# Side-chain swaps in a minibinder against ribonuclease VapC5

The target was ribonuclease VapC5 from Nocardia.

Target sequence: MTEPDNSFRHQAGLLDTCVCIDLPLIEEAALPIELRISTVTLAELGLGTAMAATAEELAIRTERLLEFEHAFDALPFSSTAARRFTSMSKLVVAAKRNPKPRRMDLMIAAIASANDLPLFTRNPDDFKGLEALLTVVAV

Starting binder sequence: DETFIELFERVLEKLIEVAEDIAENHKEVGEIFIEFIKDKLEEFLRDIPKSLSEEERKRLESLVESFFEKLEEIAQ

Predicted starting complex, target first:
């Protein structure tokens, strides 16, 4: 008996950067009970903030970034994550796919795998082939 | 009230922390991350917001140059 999902929600999950950006648009029921983010996602959000077109936009985005950092204890790119990244890169190459355009995504996936967390993403196809190392949840 | 430059500098400081952490655990992955950041910021420098004063633009450029030096030290 593989039930039940209980309207199943994962106890915890790592959000990729796209999910963080779209967070207000995603129904709570589709999300894990505990939201986690990685330091790589914080860096990507920071880069997007730094590339703001106006000073006003930069100020708004920076304030949001700091609120996000305070709301989450971001998970680092650990030595375990580094080993998972290497394994995932090998799986991508073995599947005859180029890992280069997915390098940031693979860093985030490696952090999720290192912490035994499902990865919540808007782009599940980006992680196809990694099922041995990673649970992917599409939102 | 924080200025544009102060907010930008705080973002750069966070990026340094992440780069250091990645590179400490995996030198090659750290280099990949650093190259990504450098590429994005070089793109930004080509189109710096026009609402900034000339003095602010010079400070911004100086901050990014200092930041690139720090990234190179991490990548060595």
């Amino acid at each position: 008996m593989t039930e039940p999902d209980n309207s199943f929600r994962h106890q915890a999950g790592l959000l990729d950067t796209c999910v963080c950006i779209d967070l207000p648009l995603i129904e709570e029921a589709a999300l894990p009970i505990e939201l986690r983010i990685s330091t790589v996602t914080l860096a990507e959000l920071g880069l997007g903030t730094a590339m703001a077109a106006t000073a006003e936009e930069l100020a708004i985005r920076t304030e949001r970034l700091l609120e996000f950092e305070h709301a989450f204890d971001a998970l680092p790119f650990s030595s375990t994550a580094a080993r998972r990244f290497t394994s995932m890169s090998k799986l991508v190459v073995a599947a005859k796919r180029n890992p280069k355009p997915r390098r940031m995504d693979l860093m985030i996936a490696a952090i999720a795998s290192a912490n035994d967390l499902p990865l919540f993403t808007r782009n599940p196809d980006d992680f196809k082939g990694l099922e041995a190392l990673l649970t992917v949840v599409a939102v | 009230d924080e200025t544009f430059i102060e907010l930008f500098e705080r973002v750069l400081e966070k990026l340094i922390e992440v780069a250091e952490d990645i590179a400490e655990n995996h030198k090659e992955v750290g280099e990949i991350f650093i190259e990504f950041i450098k590429d994005k910021l070089e793109e930004f420098l080509r189109d710096i917001p026009k609402s900034l004063s000339e003095e602010e633009r010079k400070r911004l450029e100086s901050l990014v140059e200092s930041f690139f030096e720090k990234l190179e030290e991490i990548a060595q």

All structures and binding effects described here were predicted by computation, and none was measured.

1. The K14I variant was predicted to bind more strongly than the starting design, and it became the current lead. In the binder's first helix, Lys14 had formed a salt bridge with target Glu69, whereas isoleucine packed against target Leu65. Burying nonpolar surface was probably worth more here than the ion pair.

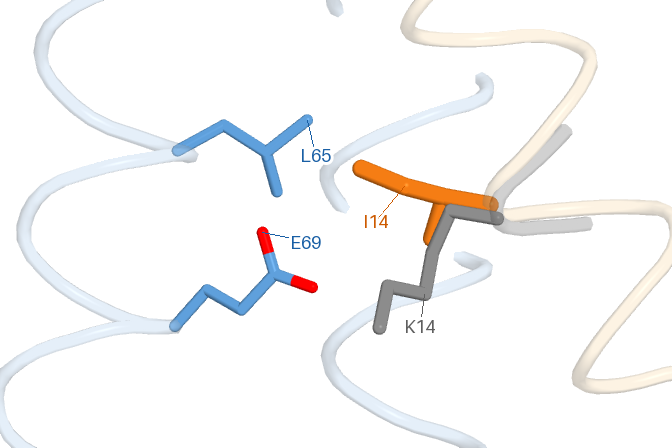
K14I beside target Leu65 and Glu69, with the old side chain gray, the new one orange and target residues blue. Dashes in these pictures mark polar contacts in a single prediction; a bond that most other predictions lack is treated as absent in the text.

2. Modeling suggested that, upon I37W and F44W, the binder lost affinity, so the lead stood. In its second helix, Ile37 had only grazed target Leu47, while tryptophan reached target Ala43, Glu44 and Leu47. Binder Trp44 kept the contact with target Met51 and added a hydrogen bond to its backbone. However, binder Phe36 lost target Leu47, so the bulky rings may have disturbed existing packing.

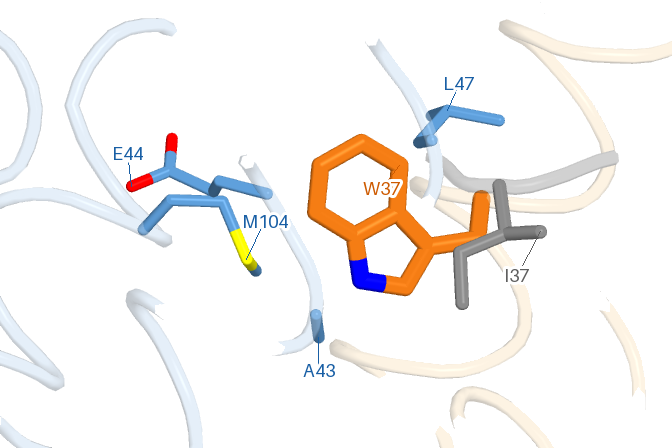
I37W with target Ala43, Glu44, Leu47 and Met104.

3. For the F8L, I22R and I37M variant, predicted affinity fell sharply, and the swaps were dropped. No reliable binding arrangement emerged. In the lead, binder Phe8 rested on target Ala50 and binder Ile22 on target Phe77. A charged arginine at that aromatic contact was a plausible cause, though the effects could not be separated.

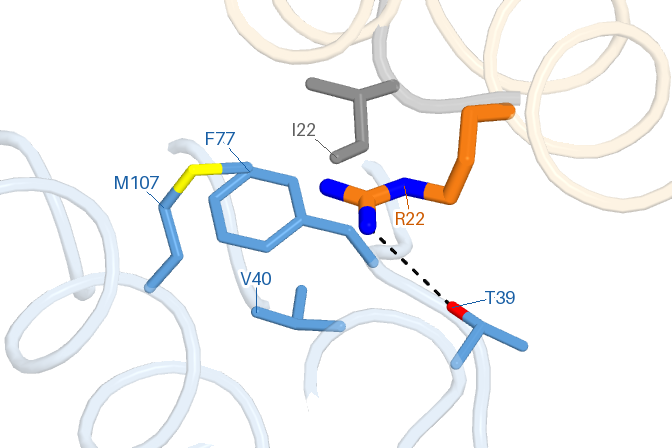
I22R with target Thr39, Val40, Phe77 and Met107.

4. Predicted binding of the L15R and F33H variant was far weaker than that of the current lead, which was retained. The complex could not be modeled with confidence. Binder Leu15 had covered target Ala43, and binder Phe33 had met target Ala43, Met104 and Met107. Both swaps brought polar groups to a surface that probably offered little compensation for shedding their water.

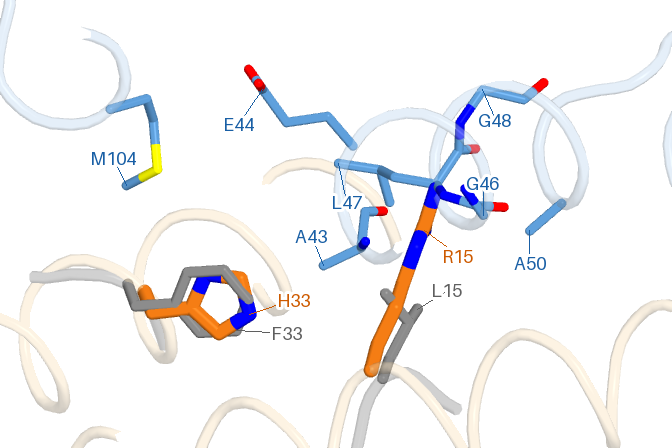
F33H and L15R laid onto the earlier design's pose, near target Ala43, Leu47 and Met104.

5. Upon I32L, the modeled binder retained about the same affinity, and the lead was unchanged. Leucine, in the second helix, kept target Arg103 but exchanged target Met107 for Phe85, apparently an even trade. Binder Glu35 also gained a salt bridge with target Lys100, without evident benefit.

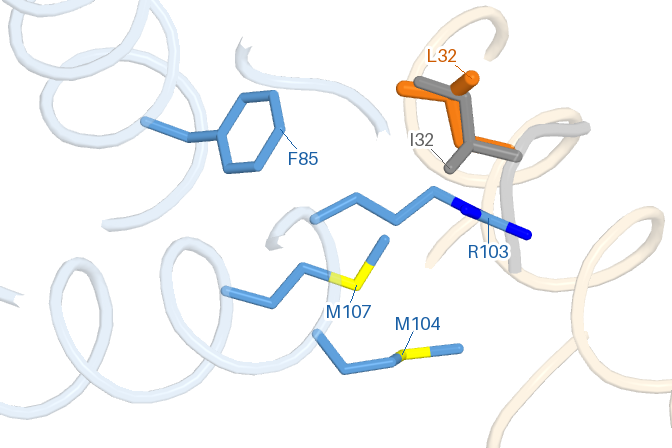
I32L with target Phe85, Arg103, Met104 and Met107.

6. For the E6Q, N25A and F67Y variant, computed affinity improved, and all three swaps were carried forward. At the end of the binder's first helix, Ala25 still touched target Ser78 but lacked the asparagine's hydrogen bond to the backbone of target Phe77. Binder positions 6 and 67 had no steady target contact before or after. The contacts did not explain the gain, although alanine generally suits a helix better than asparagine.

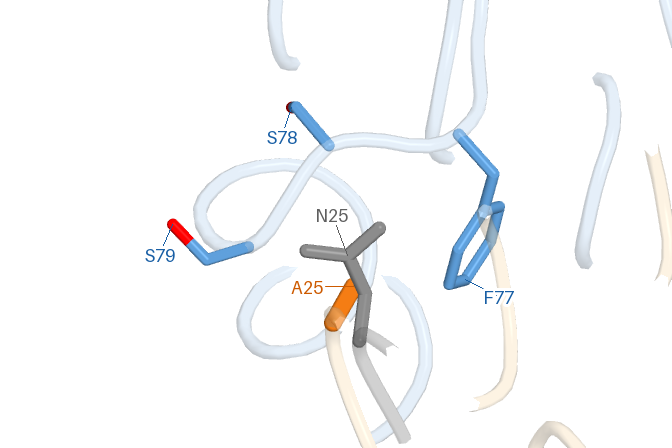
N25A with target Phe77, Ser78 and Ser79.

7. The V29I variant was predicted to bind more strongly than the current lead and replaced it. Early in the binder's second helix, valine had sat against target Phe77, Phe85 and Met107. Isoleucine kept all three and also reached target Ala82, suggesting that one extra carbon filled this hydrophobic pocket more completely.

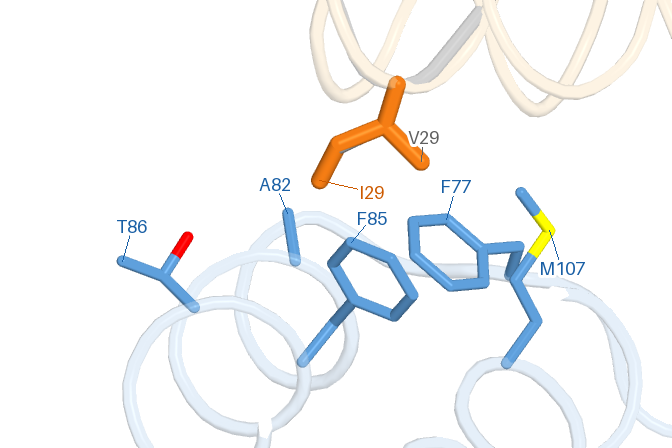
V29I with target Phe77, Ala82, Phe85, Thr86 and Met107.

8. Modeling suggested that D21P cost the binder affinity, and the swap was set aside. Binder Asp21 had made only marginal contact with target Phe77. Proline packed on target Phe77 and Ala82, but the binder docked differently. Lacking a backbone amide hydrogen, proline may have distorted the first helix.

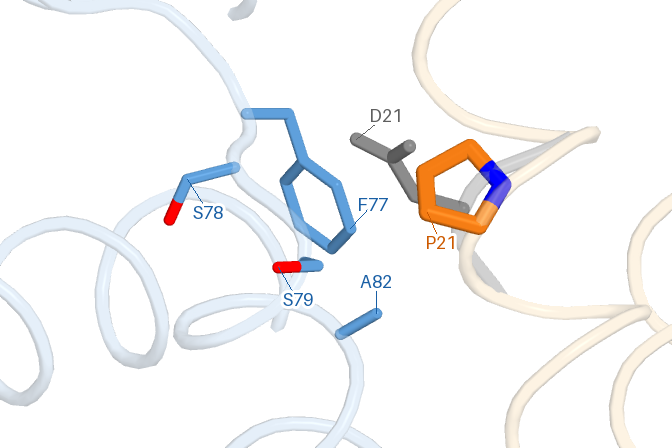
D21P with target Phe77, Ser78, Ser79 and Ala82, the old binder laid onto the new pose.

9. For the D21E, F44A and I48Q variant, predicted affinity rose, making it the current lead. One carbon longer than aspartate, binder Glu21 packed against target Thr39 and Pro76 and formed hydrogen bonds to Thr39 and the backbone of target Phe77. Binder Ala44 still touched target Ala50, as phenylalanine had, while binder position 48 remained without a steady contact. The glutamate's reach offered the likeliest explanation, but it was not tested alone.

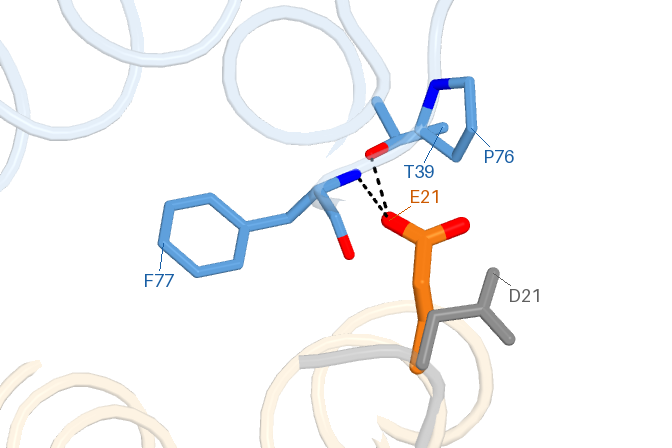
D21E with target Thr39, Pro76 and Phe77.

10. The E21M and I32V variant was predicted to bind far more weakly than the current lead and was discarded. Binder Met21 preserved the packing on target Thr39 and Pro76 but lost the hydrogen bonds. The shorter binder Val32 kept target Arg103 and lost Met107. The result fitted a role for polar anchoring at position 21, though the valine may have contributed.

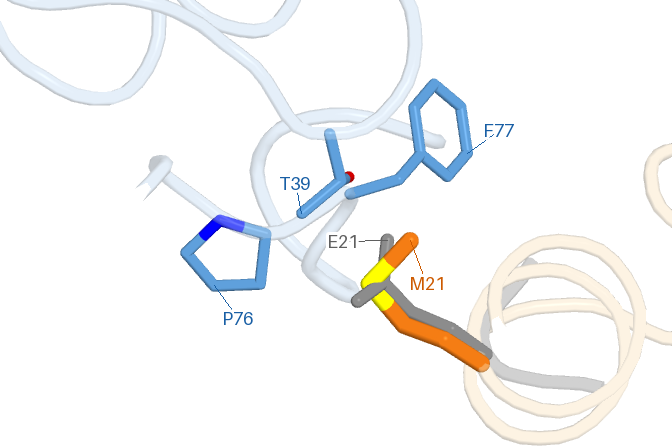
E21M with target Thr39, Pro76 and Phe77.

11. With E43W, modeling suggested that the binder's affinity was essentially preserved, and the lead stayed. From the second helix, both glutamate and tryptophan lay against target Met51. The larger ring found no additional partner.

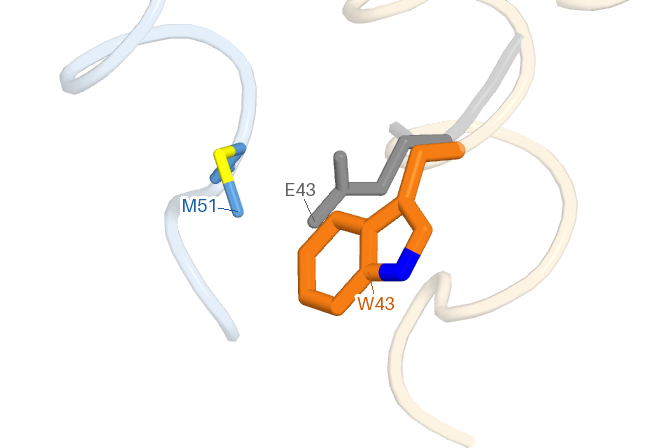
E43W beside target Met51.

12. For the E21V, I22L and I29M variant, computed affinity declined steeply, and none of the swaps was kept. Binder Val21 gave up the glutamate's hydrogen bonds. Binder Leu22 spread from target Phe77 onto Ala82 and Phe85, which binder Ile29 had covered, while its replacement, Met29, only brushed target Phe85, Thr86 and Ser89. The whole binder shifted, perhaps because polar anchoring and pocket filling were disrupted together.

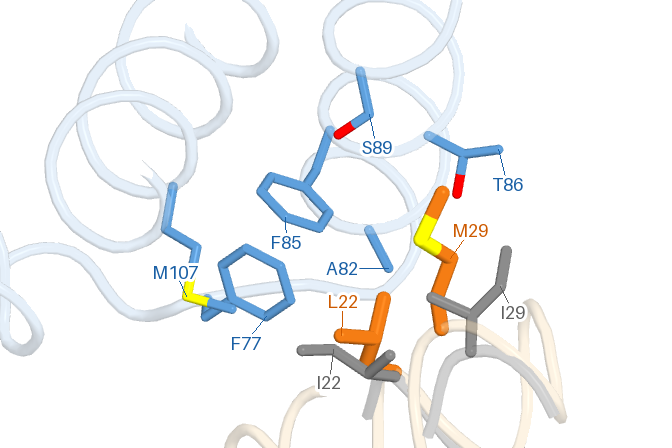
I29M and I22L near target Phe77, Ala82, Phe85 and Met107, the old binder laid onto the new pose.

13. Predicted binding of the L7F, F8Y and V11I variant was on par with that of the current lead, which remained in place. Along the binder's first helix, Phe7 kept target Leu58 and Thr62 but lost Ala59. Binder Tyr8 added a hydrogen bond to the backbone of target Ala50, which binder Ile11 now also touched. This stretch seemed to accommodate larger side chains without rewarding them.

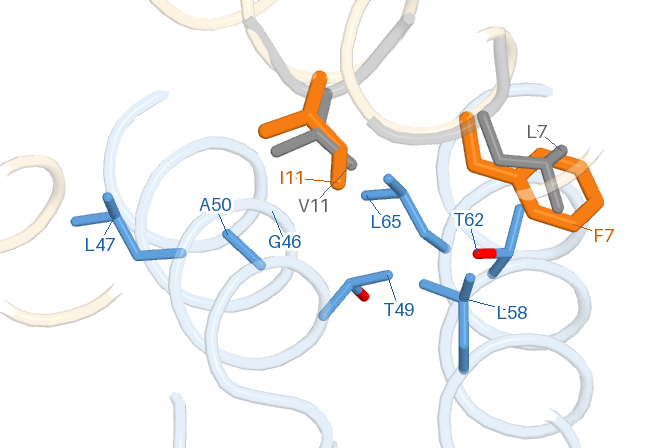
V11I and L7F near target Gly46, Thr49, Ala50, Leu58 and Thr62.

14. Modeling suggested that, upon D47I and P49K, the binder gained affinity, and this variant became the current lead. Near the end of its second helix, Ile47 packed on target Met51, which aspartate had scarcely reached. Binder Lys49 lost the proline's contacts with target Ala53 and Thr54, but binder Gln48 now formed hydrogen bonds to the backbone of target Ala50 and Ala52. Nonpolar cover for the methionine and a backbone freed of proline could both have helped.

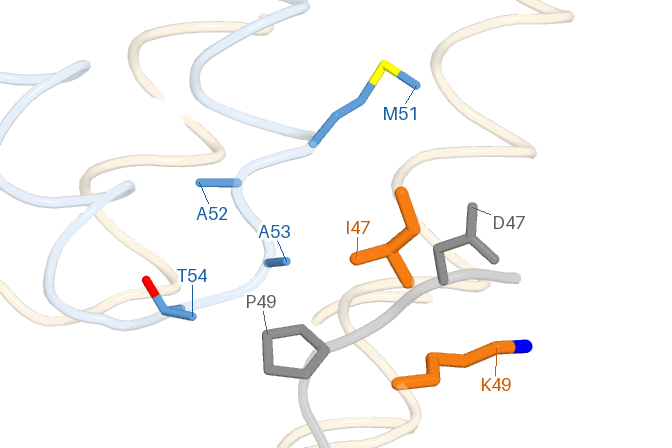
D47I and P49K with target Met51, Ala52, Ala53 and Thr54.

15. For the V11I, I32W and L45V variant, predicted affinity held steady, leaving the lead as it was. Binder Ile11 extended from target Gly46 to Thr49 and Ala50. Binder Trp32 kept target Arg103 but traded Phe85 and Met107 for Met104, and binder position 45 stayed off the interface. Binder Phe33 and Phe36 each lost a partner, so gains and losses may have canceled.

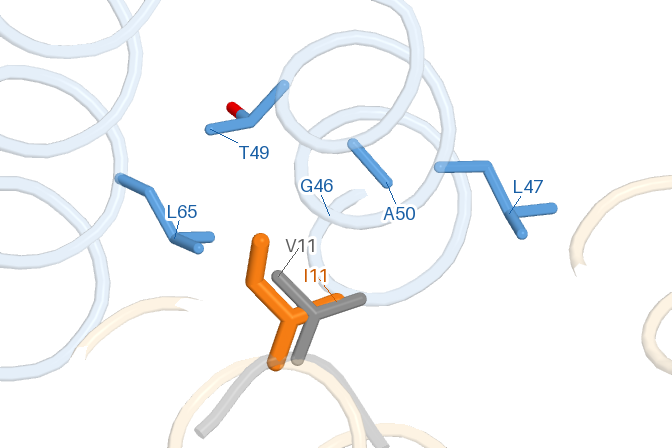
V11I near target Gly46, Thr49 and Ala50.

16. The F4P, L7R and E35Q variant was predicted to bind about as well as the current lead and was not adopted. Binder Pro4 loosened the contact with target Leu58, while binder Arg7 stretched across target Leu58, Ala59 and Thr62. Binder Gln35 lost a faint contact with target Arg103. Near the start of the helix, proline was probably less disruptive, and arginine could plausibly pack while leaving its charge in water.

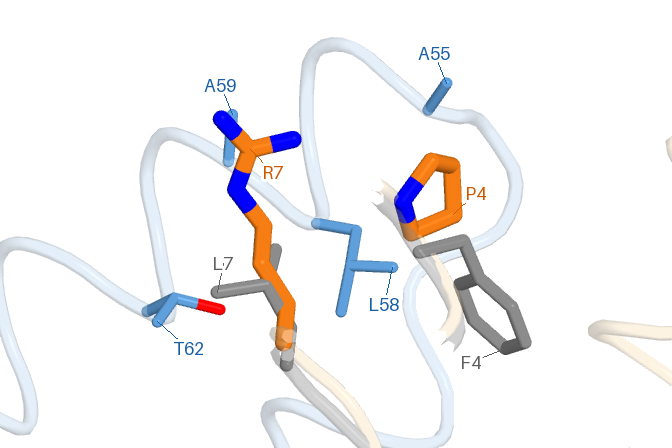
L7R and F4P with target Ala55, Leu58, Ala59 and Thr62.

17. Upon S62A, the binder retained its modeled affinity, and the lead was kept. This position in its third helix made no steady target contact as either serine or alanine, consistent with the lack of effect.

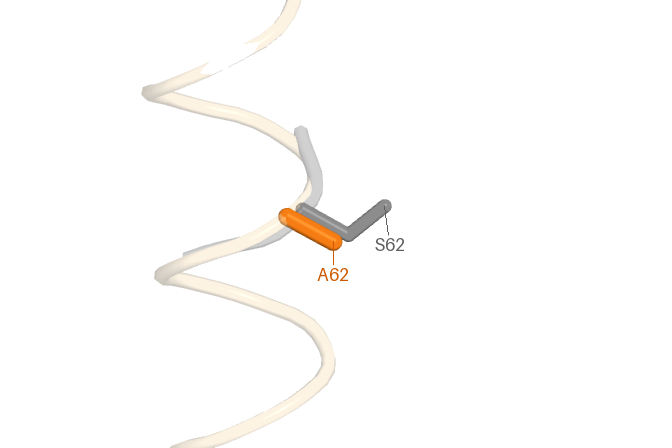
S62A, with no target residue close enough to be drawn.

The best design overall was variant 14, which carried E6Q, K14I, D21E, N25A, V29I, F44A, D47I, I48Q, P49K and F67Y. It had a confidently modeled interface and was predicted to bind far more strongly than the starting design.

Final binder sequence: DETFIQLFERVLEILIEVAEEIAEAHKEIGEIFIEFIKDKLEEALRIQKKSLSEEERKRLESLVESYFEKLEEIAQ

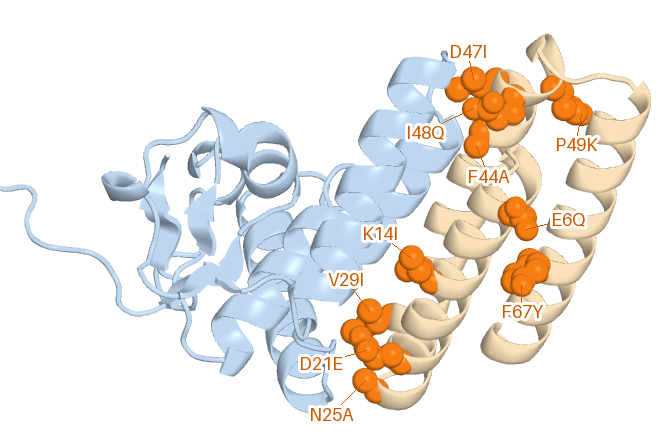
The final complex, with the target pale blue, the binder pale orange and side chains that differ from the start as orange spheres.

The predictions favored a mainly hydrophobic face built from the binder's first two helices. The clearest evidence, from single swaps, supported isoleucine at binder position 14, against target Leu42 and Leu65, and at position 29, among target Phe77, Ala82, Phe85 and Met107. Binder Leu15, Ile22, Phe33 and Phe36 supplied further nonpolar cover over target Ala43, Leu47, Phe77, Met104 and Met107.

Combined swaps pointed to a small residue at binder position 44 and an aliphatic one at 47, beside target Met51. They also favored polar side chains that reached the target's backbone: binder Glu21 at target Phe77, with a further bond to Thr39, and binder Gln48 at target Ala50 and Ala52.

Extra bulk at binder positions 7, 11, 32 and 43 brought no predicted advantage in the variants tried. The predictions argued against proline at binder position 21 and, less directly because the swaps came in groups, against nonpolar residues there, charged or polar residues at 15, 22 and 33, methionine at 29, and tryptophans at both 37 and 44.